Changing a nanobody against a Leuconostoc DsbA family protein

The target is a DsbA family protein from Leuconostoc: MLSIYHFDTPLSDNCLITEQYLQKISQQIHRSHHLFFVPLINEPILKMIKDDNSSCADEPTDKASLVYRLTLDFKAAQIEGNKKARALLINLQEALTVGHQKYSRNLVINIAKKVGINITDFLYNRNSKETMQAILEDQQLAHGMMPKVQATVAIDDAVDLKTQILTDFSVNDLLPAFLPHISDDDASKKNAEASVNLA

The starting nanobody, numbered sequentially, is: DVQLVESGGGLVQAGGSLRLSCAASGFTFSDYDMYWGRQAPGKGREWVSGISASGDETYYADSVKGRFTISRDNAKNTLYLQMNNLKPEDTALYYCARLVKGKIYYLYWGQGTQVTVSS

Computed backbone of the complex, before any changes:
């Protein structure tokens, strides 16, 4: 089992392209695996959640509030599974960046319908305290996975008892990191050069 | 072969103490930063504590700070975690890990030792 984590902030410079690339690479992995997106938020938003000030504008007017809104939308969708949630966030980021659209309630509802999310549940959950608590748990997960919280791809291999952590990466660093896991022949794992771990 | 073997887990009452050990072999132990992590059932792996190769710097997750103490004995190739004032939420499989630093960081885990804290 591989567990693949992408820790990043929605709308950061590389978030969308990294998610799109991971989605493509994951289709080529023949091992049992899970792909997780773990949103990172800034300290002002984190403080608002902790101070029980849960108000987030439904149509935010600044970038920080927009990142918080996208994070809430992602976590609400994640209740129906990681695949739907990642699809929602990819489509939202595409619309806002490549499509030059303004975030609106109608935009997120239309995308949620497109990816097959239950709209009644989504509208309730995207402003719920349970969803805000899930964001706090994600920040604790990020702190638990790395000494310095930053944009990161982590590949946890439960068979080899090994976690590979990529920070300060470009998209070009992603494919080589996954090459050992793309083989459809279990025998290739036994011949992997990287199995000898000399420091 | 690189091996990390954790021991010292068990069942303990809330408020009690345990000392975990991690025996290292197959590498130069004193060259590497070492970590303790844990995983509760149905949850992701959580970093607990870290210690520098020399032992001069220690780091703790907020949830265990003041209760847990990491240490190492480089002459014995052994990592330790002293756990005091244990709580039911500390119930988890506890792992040690070797950190290999570089542009890409590698964490090499042991198989873990179970800690169960009853209320």
């Amino acid at each position: 089992m591989l567990s693949i984590y992408h820790f990043d902030t929605p709308l950061s410079d590389n978030c969308l392209i990294t998610e799109q690339y991971l989605q493509k690479i994951s289709q080529q992995i023949h091992r049992s695996h899970h792909l997780f997106f773990v949103p990172l938020i800034n300290e002002p938003i984190l403080k608002m959640i902790k101070d029980d000030n849960s108000s987030c504008a439904d149509e935010p007017t600044d970038k920080a509030s927009l990142v918080y809104r996208l994070t809430l939308d992602f976590k609400a969708a994640q209740i129906e599974g990681n695949k739907k949630a990642r699809a929602l966030l990819i489509n939202l980021q595409e619309a806002l960046t490549v499509g030059h659209q303004k975030y609106s309630r109608n935009l997120v509802i239309n995308i949620a319908k497109k990816v097959g999310i239950n709209i009644t549940d989504f509208l309730y959950n995207r402003n719920s305290k349970e969803t805000m608590q899930a964001i706090l748990e994600d920040q604790q997960l990020a702190h638990g996975m790395m000494p310095k919280v930053q944009a990161t791809v982590a590949i946890d291999d439960a068979v080899d008892l090994k976690t590979q952590i990529l920070t300060d990466f470009s998209v070009n660093d992603l494919l080589p990191a996954f090459l050992p896991h793309i083989s459809d022949d279990d025998a290739s794992k036994k011949n992997a050069e990287a199995s000898v771990n000399l420091a | 072969d690189v091996q990390l073997v954790e021991s010292g887990g068990g069942l303990v009452q809330a408020g009690g103490s345990l000392r975990l050990s991690c025996a290292a072999s197959g590498f130069t132990f004193s060259d590497y930063d070492m970590y303790w992590g844990r995983q509760a059932p149905g949850k992701g792996r959580e970093w607990v504590s870290g210690i520098s190769a020399s032992g001069d710097e220690t780091y703790y997750a907020d949830s265990v700070k003041g209760r847990f103490t990491i240490s190492r004995d480089n002459a014995k190739n052994t990592l330790y975690l002293q756990m005091n004032n244990l709580k039911p939420e500390d119930t988890a499989l506890y792992y040690c890990a070797r950190l290999v630093k570089g542009k890409i960081y590698y964490l090499y885990w042991g198989q873990g030792t179970q800690v169960t804290v009853s209320s």

Nothing here is measured: the structures are predictions, and each outcome comes from comparing computed interfaces.

The first mutant changes leucine 107 to phenylalanine and tyrosine 108 to histidine in the binder's CDR3 loop. Leu107 makes a backbone hydrogen bond with target Thr163 and touches Ile165, while Tyr108 rests on target Lys162. With these changes, predicted binding suffers badly. No reliable pose emerges, so contacts cannot say which is responsible. The starting design remains the incumbent, the best so far and the parent of the next mutant.

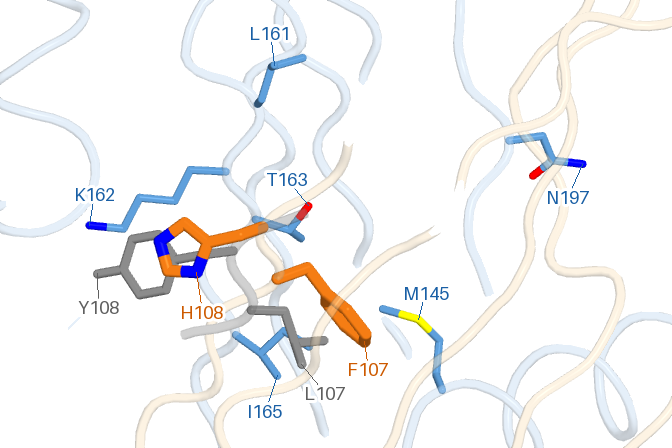
Leucine 107 to phenylalanine and tyrosine 108 to histidine, old side chains gray and new orange, with target Lys162, Thr163 and Ile165 in blue. Here and below, any dashes link polar atoms that lie close in one sampled model; the text goes by what most predictions agree on, which may be fewer bonds.

Next come tyrosine 35 to arginine, in CDR1, and tyrosine 108 to tryptophan. Tyr35 only grazes target Pro147, and Tyr108 lies against target Lys162. Computed against the incumbent, the outcome is negative for binding. The binder's placement becomes uncertain, leaving the cause open.

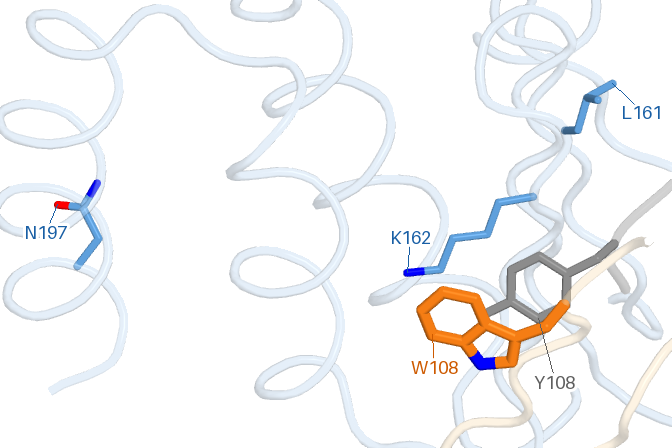
Tyrosine 108 to tryptophan beside target Leu161 and Lys162.

Another mutant changes tyrosine 105 to serine and tyrosine 106 to proline. Tyr105 pairs its backbone with target Ile165, and Tyr106 covers target Lys162 and Gln164. The pair is predicted to leave a far poorer binder, with no dependable pose. Proline lacks an amide hydrogen and restricts the backbone, so it may disrupt CDR3's pairing with this target strand.

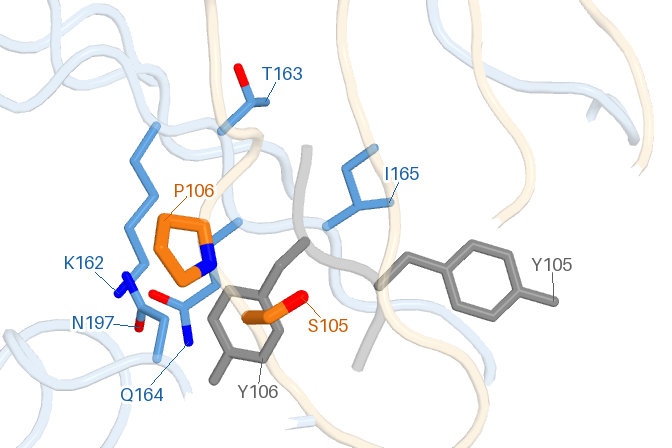
Tyrosine 105 to serine and tyrosine 106 to proline, overlaid on the incumbent's pose near target Lys162, Gln164 and Ile165.

Now take leucine 107 to glutamine and tyrosine 108 to lysine, replacing side chains that touch target Ile165 and Lys162. In this binder, they are expected to impair binding. The complex is too uncertain to inspect, but glutamine plausibly suits a hydrophobic neighbor less well, and lysine could repel target Lys162.

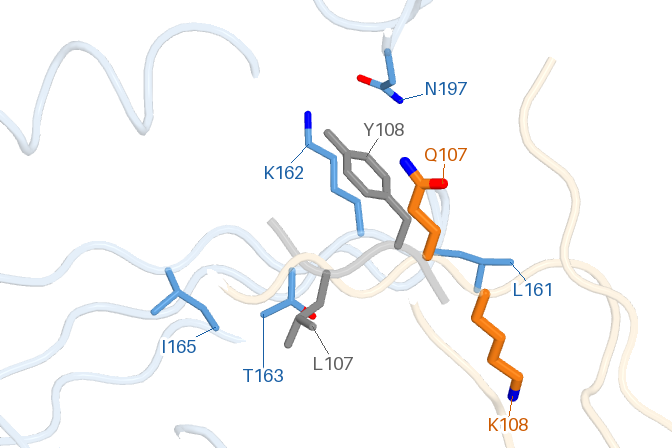
Leucine 107 to glutamine and tyrosine 108 to lysine, overlaid on the incumbent's pose near target Lys162 and Ile165.

The next mutant combines tyrosine 35 to methionine with isoleucine 104 to tryptophan. Tyr35 brushes target Pro147, and Ile104 sits on target Gln164. Here predicted binding improves. Met35 makes no lasting target contact, but Trp104 reaches target Leu166, Asp168, Phe169 and Asp173, and binder Tyr106 gains a hydrogen bond to target Gln164. The large ring probably helps by covering a partly hydrophobic patch, though the changes are not tested apart. Both carry forward.

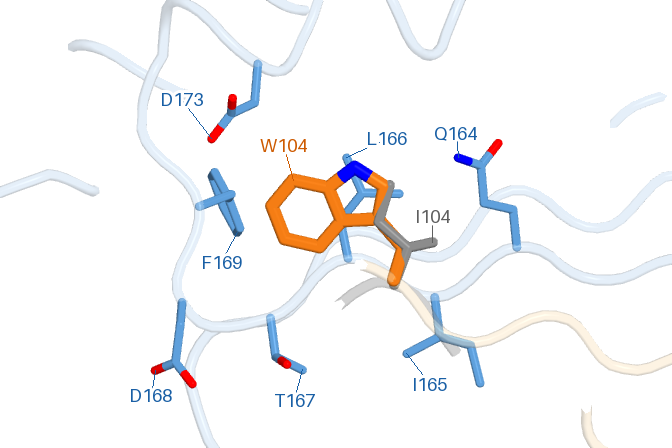
Isoleucine 104 to tryptophan among target Leu166, Asp168, Phe169 and Asp173.

On that incumbent come tyrosine 105 to serine and tyrosine 106 to glutamine. Tyr105 bonds to the backbone of target Ile165, while Tyr106 touches target Lys162 and hydrogen bonds to Gln164. The computed outcome is positive for binding, and both changes stay. Ser105 keeps the backbone bond, which needs no ring, and Gln106 lies against target Gln164. Binder Trp104 also gains contact with target Gln164, leaving Asp168 and Phe169. Serine's acceptance suggests that proline was the earlier problem, although the background differs.

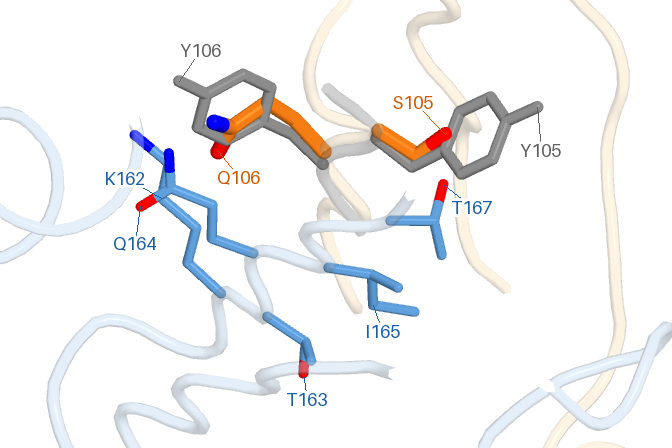
Tyrosine 105 to serine and tyrosine 106 to glutamine along target Lys162, Gln164 and Ile165.

The following mutant changes glutamine 106 to tyrosine and leucine 107 to methionine. Gln106 touches target Gln164, and Leu107 now both bonds to and rests on target Thr163. Against the incumbent, this is predicted to be a much poorer binder, and it finds no convincing pose. Tyr106 was compatible with earlier poses, which casts some suspicion on the more flexible methionine.

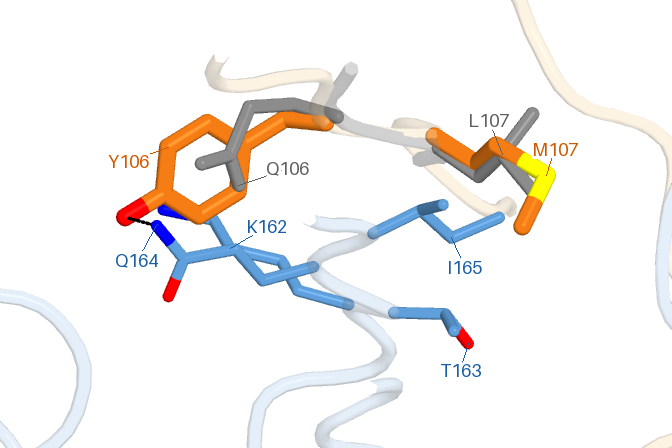
Glutamine 106 to tyrosine and leucine 107 to methionine beside target Thr163 and Gln164.

Consider tryptophan 104 to arginine with tyrosine 108 to leucine. Trp104 currently contacts target Gln164, Leu166 and Ala177, and Tyr108 contacts target Lys162. Introduced together, they weaken modelled binding. Arg104 still touches target Leu166 and Ala177 and hydrogen bonds to the backbone of Pro176, while Leu108 stays on target Lys162. The new bond apparently cannot make up for losing two broad aromatic surfaces.

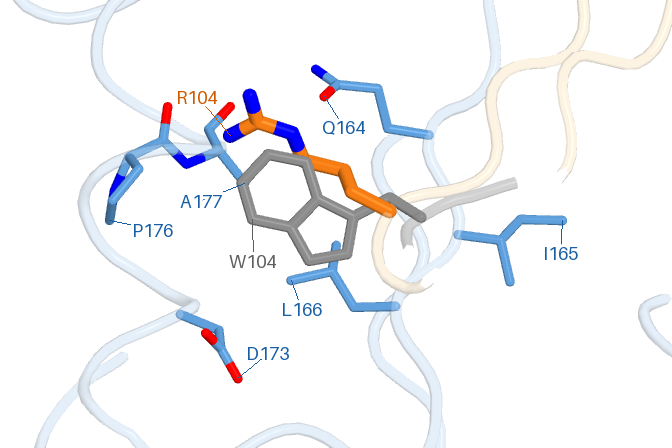
Tryptophan 104 to arginine near target Leu166, Pro176 and Ala177.

Next are tryptophan 104 to phenylalanine and glutamine 106 to threonine. Both old residues touch target Gln164, with the tryptophan extending to target Leu166 and Ala177. With this pair, predicted binding improves, giving a new incumbent. Phe104 settles against target Leu166, Phe169 and Asp173, and Thr106 against target Lys162, while binder Leu107 loses its packing against target Thr163. The smaller ring may fit the patch better, and beta-branched threonine favors an extended backbone, so either could contribute.

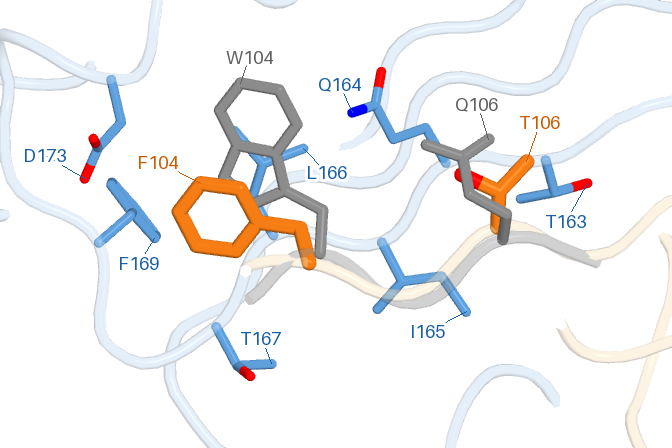
Tryptophan 104 to phenylalanine and glutamine 106 to threonine with target Gln164, Leu166, Phe169 and Asp173.

Then come phenylalanine 104 to asparagine and threonine 106 to aspartate, replacing the contacts with the target's Leu166 patch and Lys162. Computed against the incumbent, the result is strongly negative, with no trustworthy pose. Short polar side chains probably cover the patch poorly and do little to favor a strand, whatever attraction aspartate has for lysine.

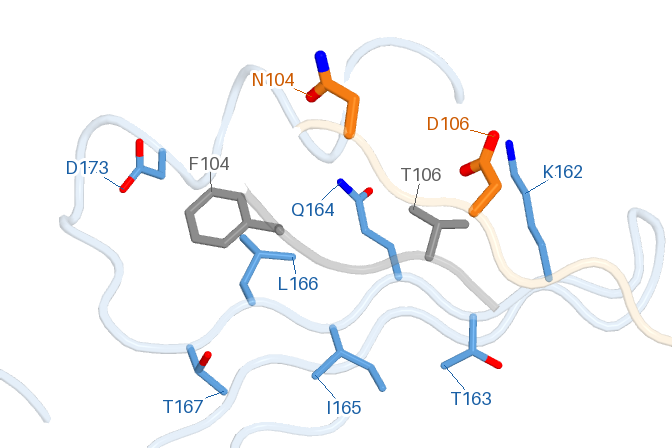
Phenylalanine 104 to asparagine and threonine 106 to aspartate, overlaid on the incumbent's pose near target Lys162 and Leu166.

Another mutant changes phenylalanine 104 to leucine and threonine 106 to proline, where the ring meets target Leu166, Phe169 and Asp173 and the threonine meets target Lys162. This is predicted to leave a far weaker binder. Its position is unresolved, but since leucine remains hydrophobic, proline's backbone constraint is a reasonable suspect.

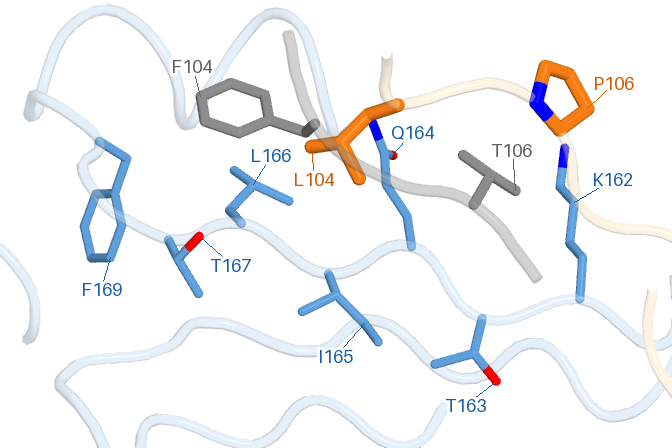
Phenylalanine 104 to leucine and threonine 106 to proline, overlaid on the incumbent's pose near target Lys162, Leu166 and Phe169.

The same contacts are at stake in phenylalanine 104 to isoleucine with threonine 106 to proline. In this binder, the changes sharply impair predicted binding. As with the other Pro106 mutants, no reliable pose appears, consistent with disturbed strand pairing.

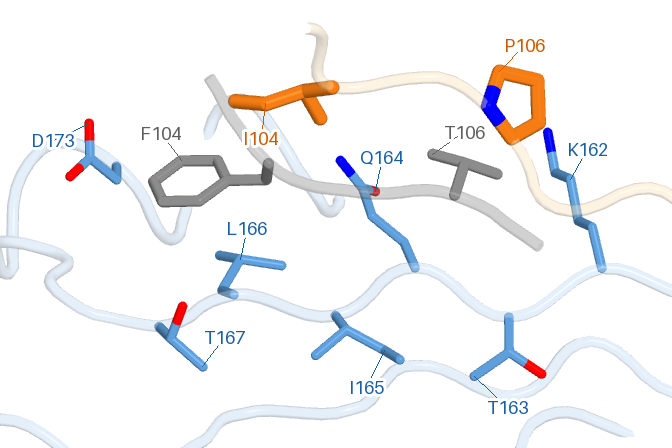
Phenylalanine 104 to isoleucine and threonine 106 to proline, overlaid on the incumbent's pose near target Lys162 and Leu166.

Now phenylalanine 104 to isoleucine accompanies threonine 106 to tyrosine, again at the target's Leu166 patch and Lys162. Predicted binding suffers. Ile104 touches target Gln164, Leu166 and Ala177 but misses Phe169 and Asp173, which may explain the loss. Tyr106 spans target Lys162 and Gln164, and binder Leu107 gains packing against target Thr163 and Ile165. The drop is milder than in the previous mutant, which differs only at 106, so proline is the less favored residue there.

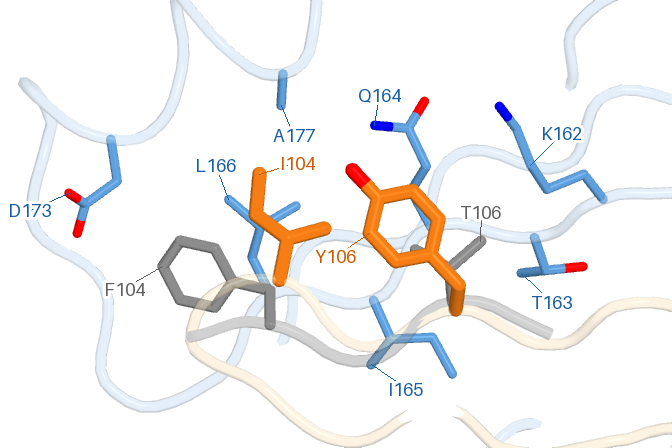
Phenylalanine 104 to isoleucine and threonine 106 to tyrosine with target Lys162, Gln164, Leu166 and Ala177.

The next mutant changes lysine 103 to tyrosine and threonine 106 to phenylalanine. Lys103 forms a salt bridge with target Asp173, and Thr106 leans on target Lys162. The computed outcome is heavily negative for binding, and the pose is uncertain. Tyrosine cannot supply the bridge's positive charge, a likely cost, though the ring at 106 may contribute.

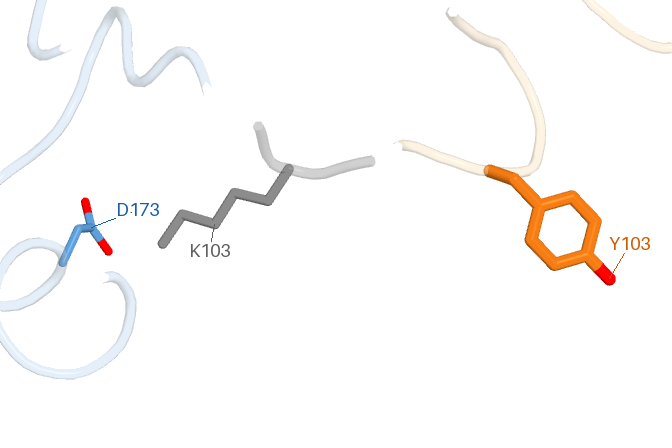
Lysine 103 to tyrosine, overlaid on the incumbent's pose beside target Asp173.

Take phenylalanine 104 to tryptophan with threonine 106 to asparagine. Phe104 contacts target Leu166, Phe169 and Asp173, and Thr106 contacts target Lys162. Against the incumbent, this is predicted to be a much poorer binder. Trp104 lies over target Gln164, Ile165, Leu166 and Ala177, while Asn106 trades target Lys162 for a hydrogen bond to Gln164. These contacts hardly explain so large a loss. Tryptophan served in earlier incumbents, so asparagine's low strand preference may matter.

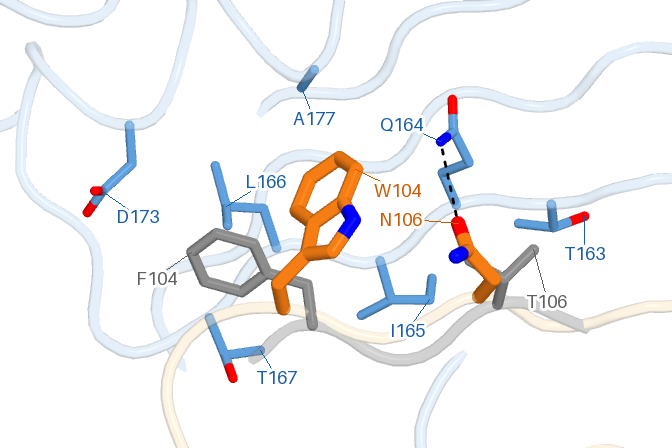
Phenylalanine 104 to tryptophan and threonine 106 to asparagine with target Gln164, Leu166 and Ala177.

The best design carries Met35, Phe104, Ser105 and Thr106, has a confidently modelled interface, and is predicted to bind far better than the start: DVQLVESGGGLVQAGGSLRLSCAASGFTFSDYDMMWGRQAPGKGREWVSGISASGDETYYADSVKGRFTISRDNAKNTLYLQMNNLKPEDTALYYCARLVKGKFSTLYWGQGTQVTVSS

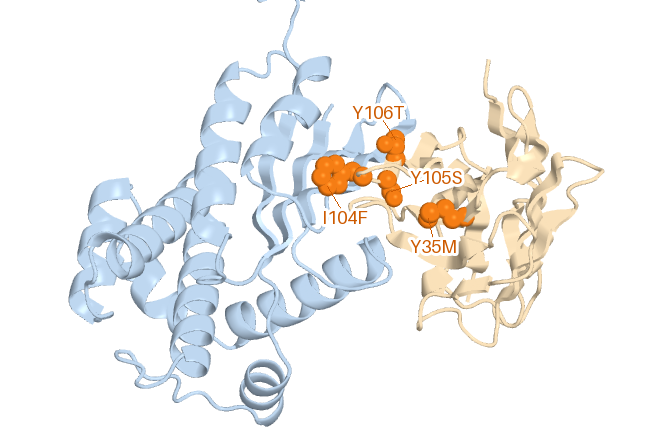
The final complex, target pale blue and binder pale orange, with side chains that differ from the start as orange spheres.

The predictions favor a binder that runs alongside the target strand, with backbone hydrogen bonds from binder positions 105, 107 and 109 to target Ile165, Thr163 and Leu161. The binder's framework Trp47 adds an anchor at target Gly144 and Pro147. The preferred side chains are a positive one at 103 for target Asp173, an aromatic at 104 for target Leu166 and Phe169, and a strand-friendly one at 106, with Phe104 and Thr106 the best combination tried. Serine suffices at 105, and Met35 has no evident interface role.

They also favor keeping binder Leu107 and Tyr108, and avoiding proline, aspartate or asparagine at 106 and nonaromatic residues at 104. Since every mutant carries two changes, most of these single-position preferences remain inferences.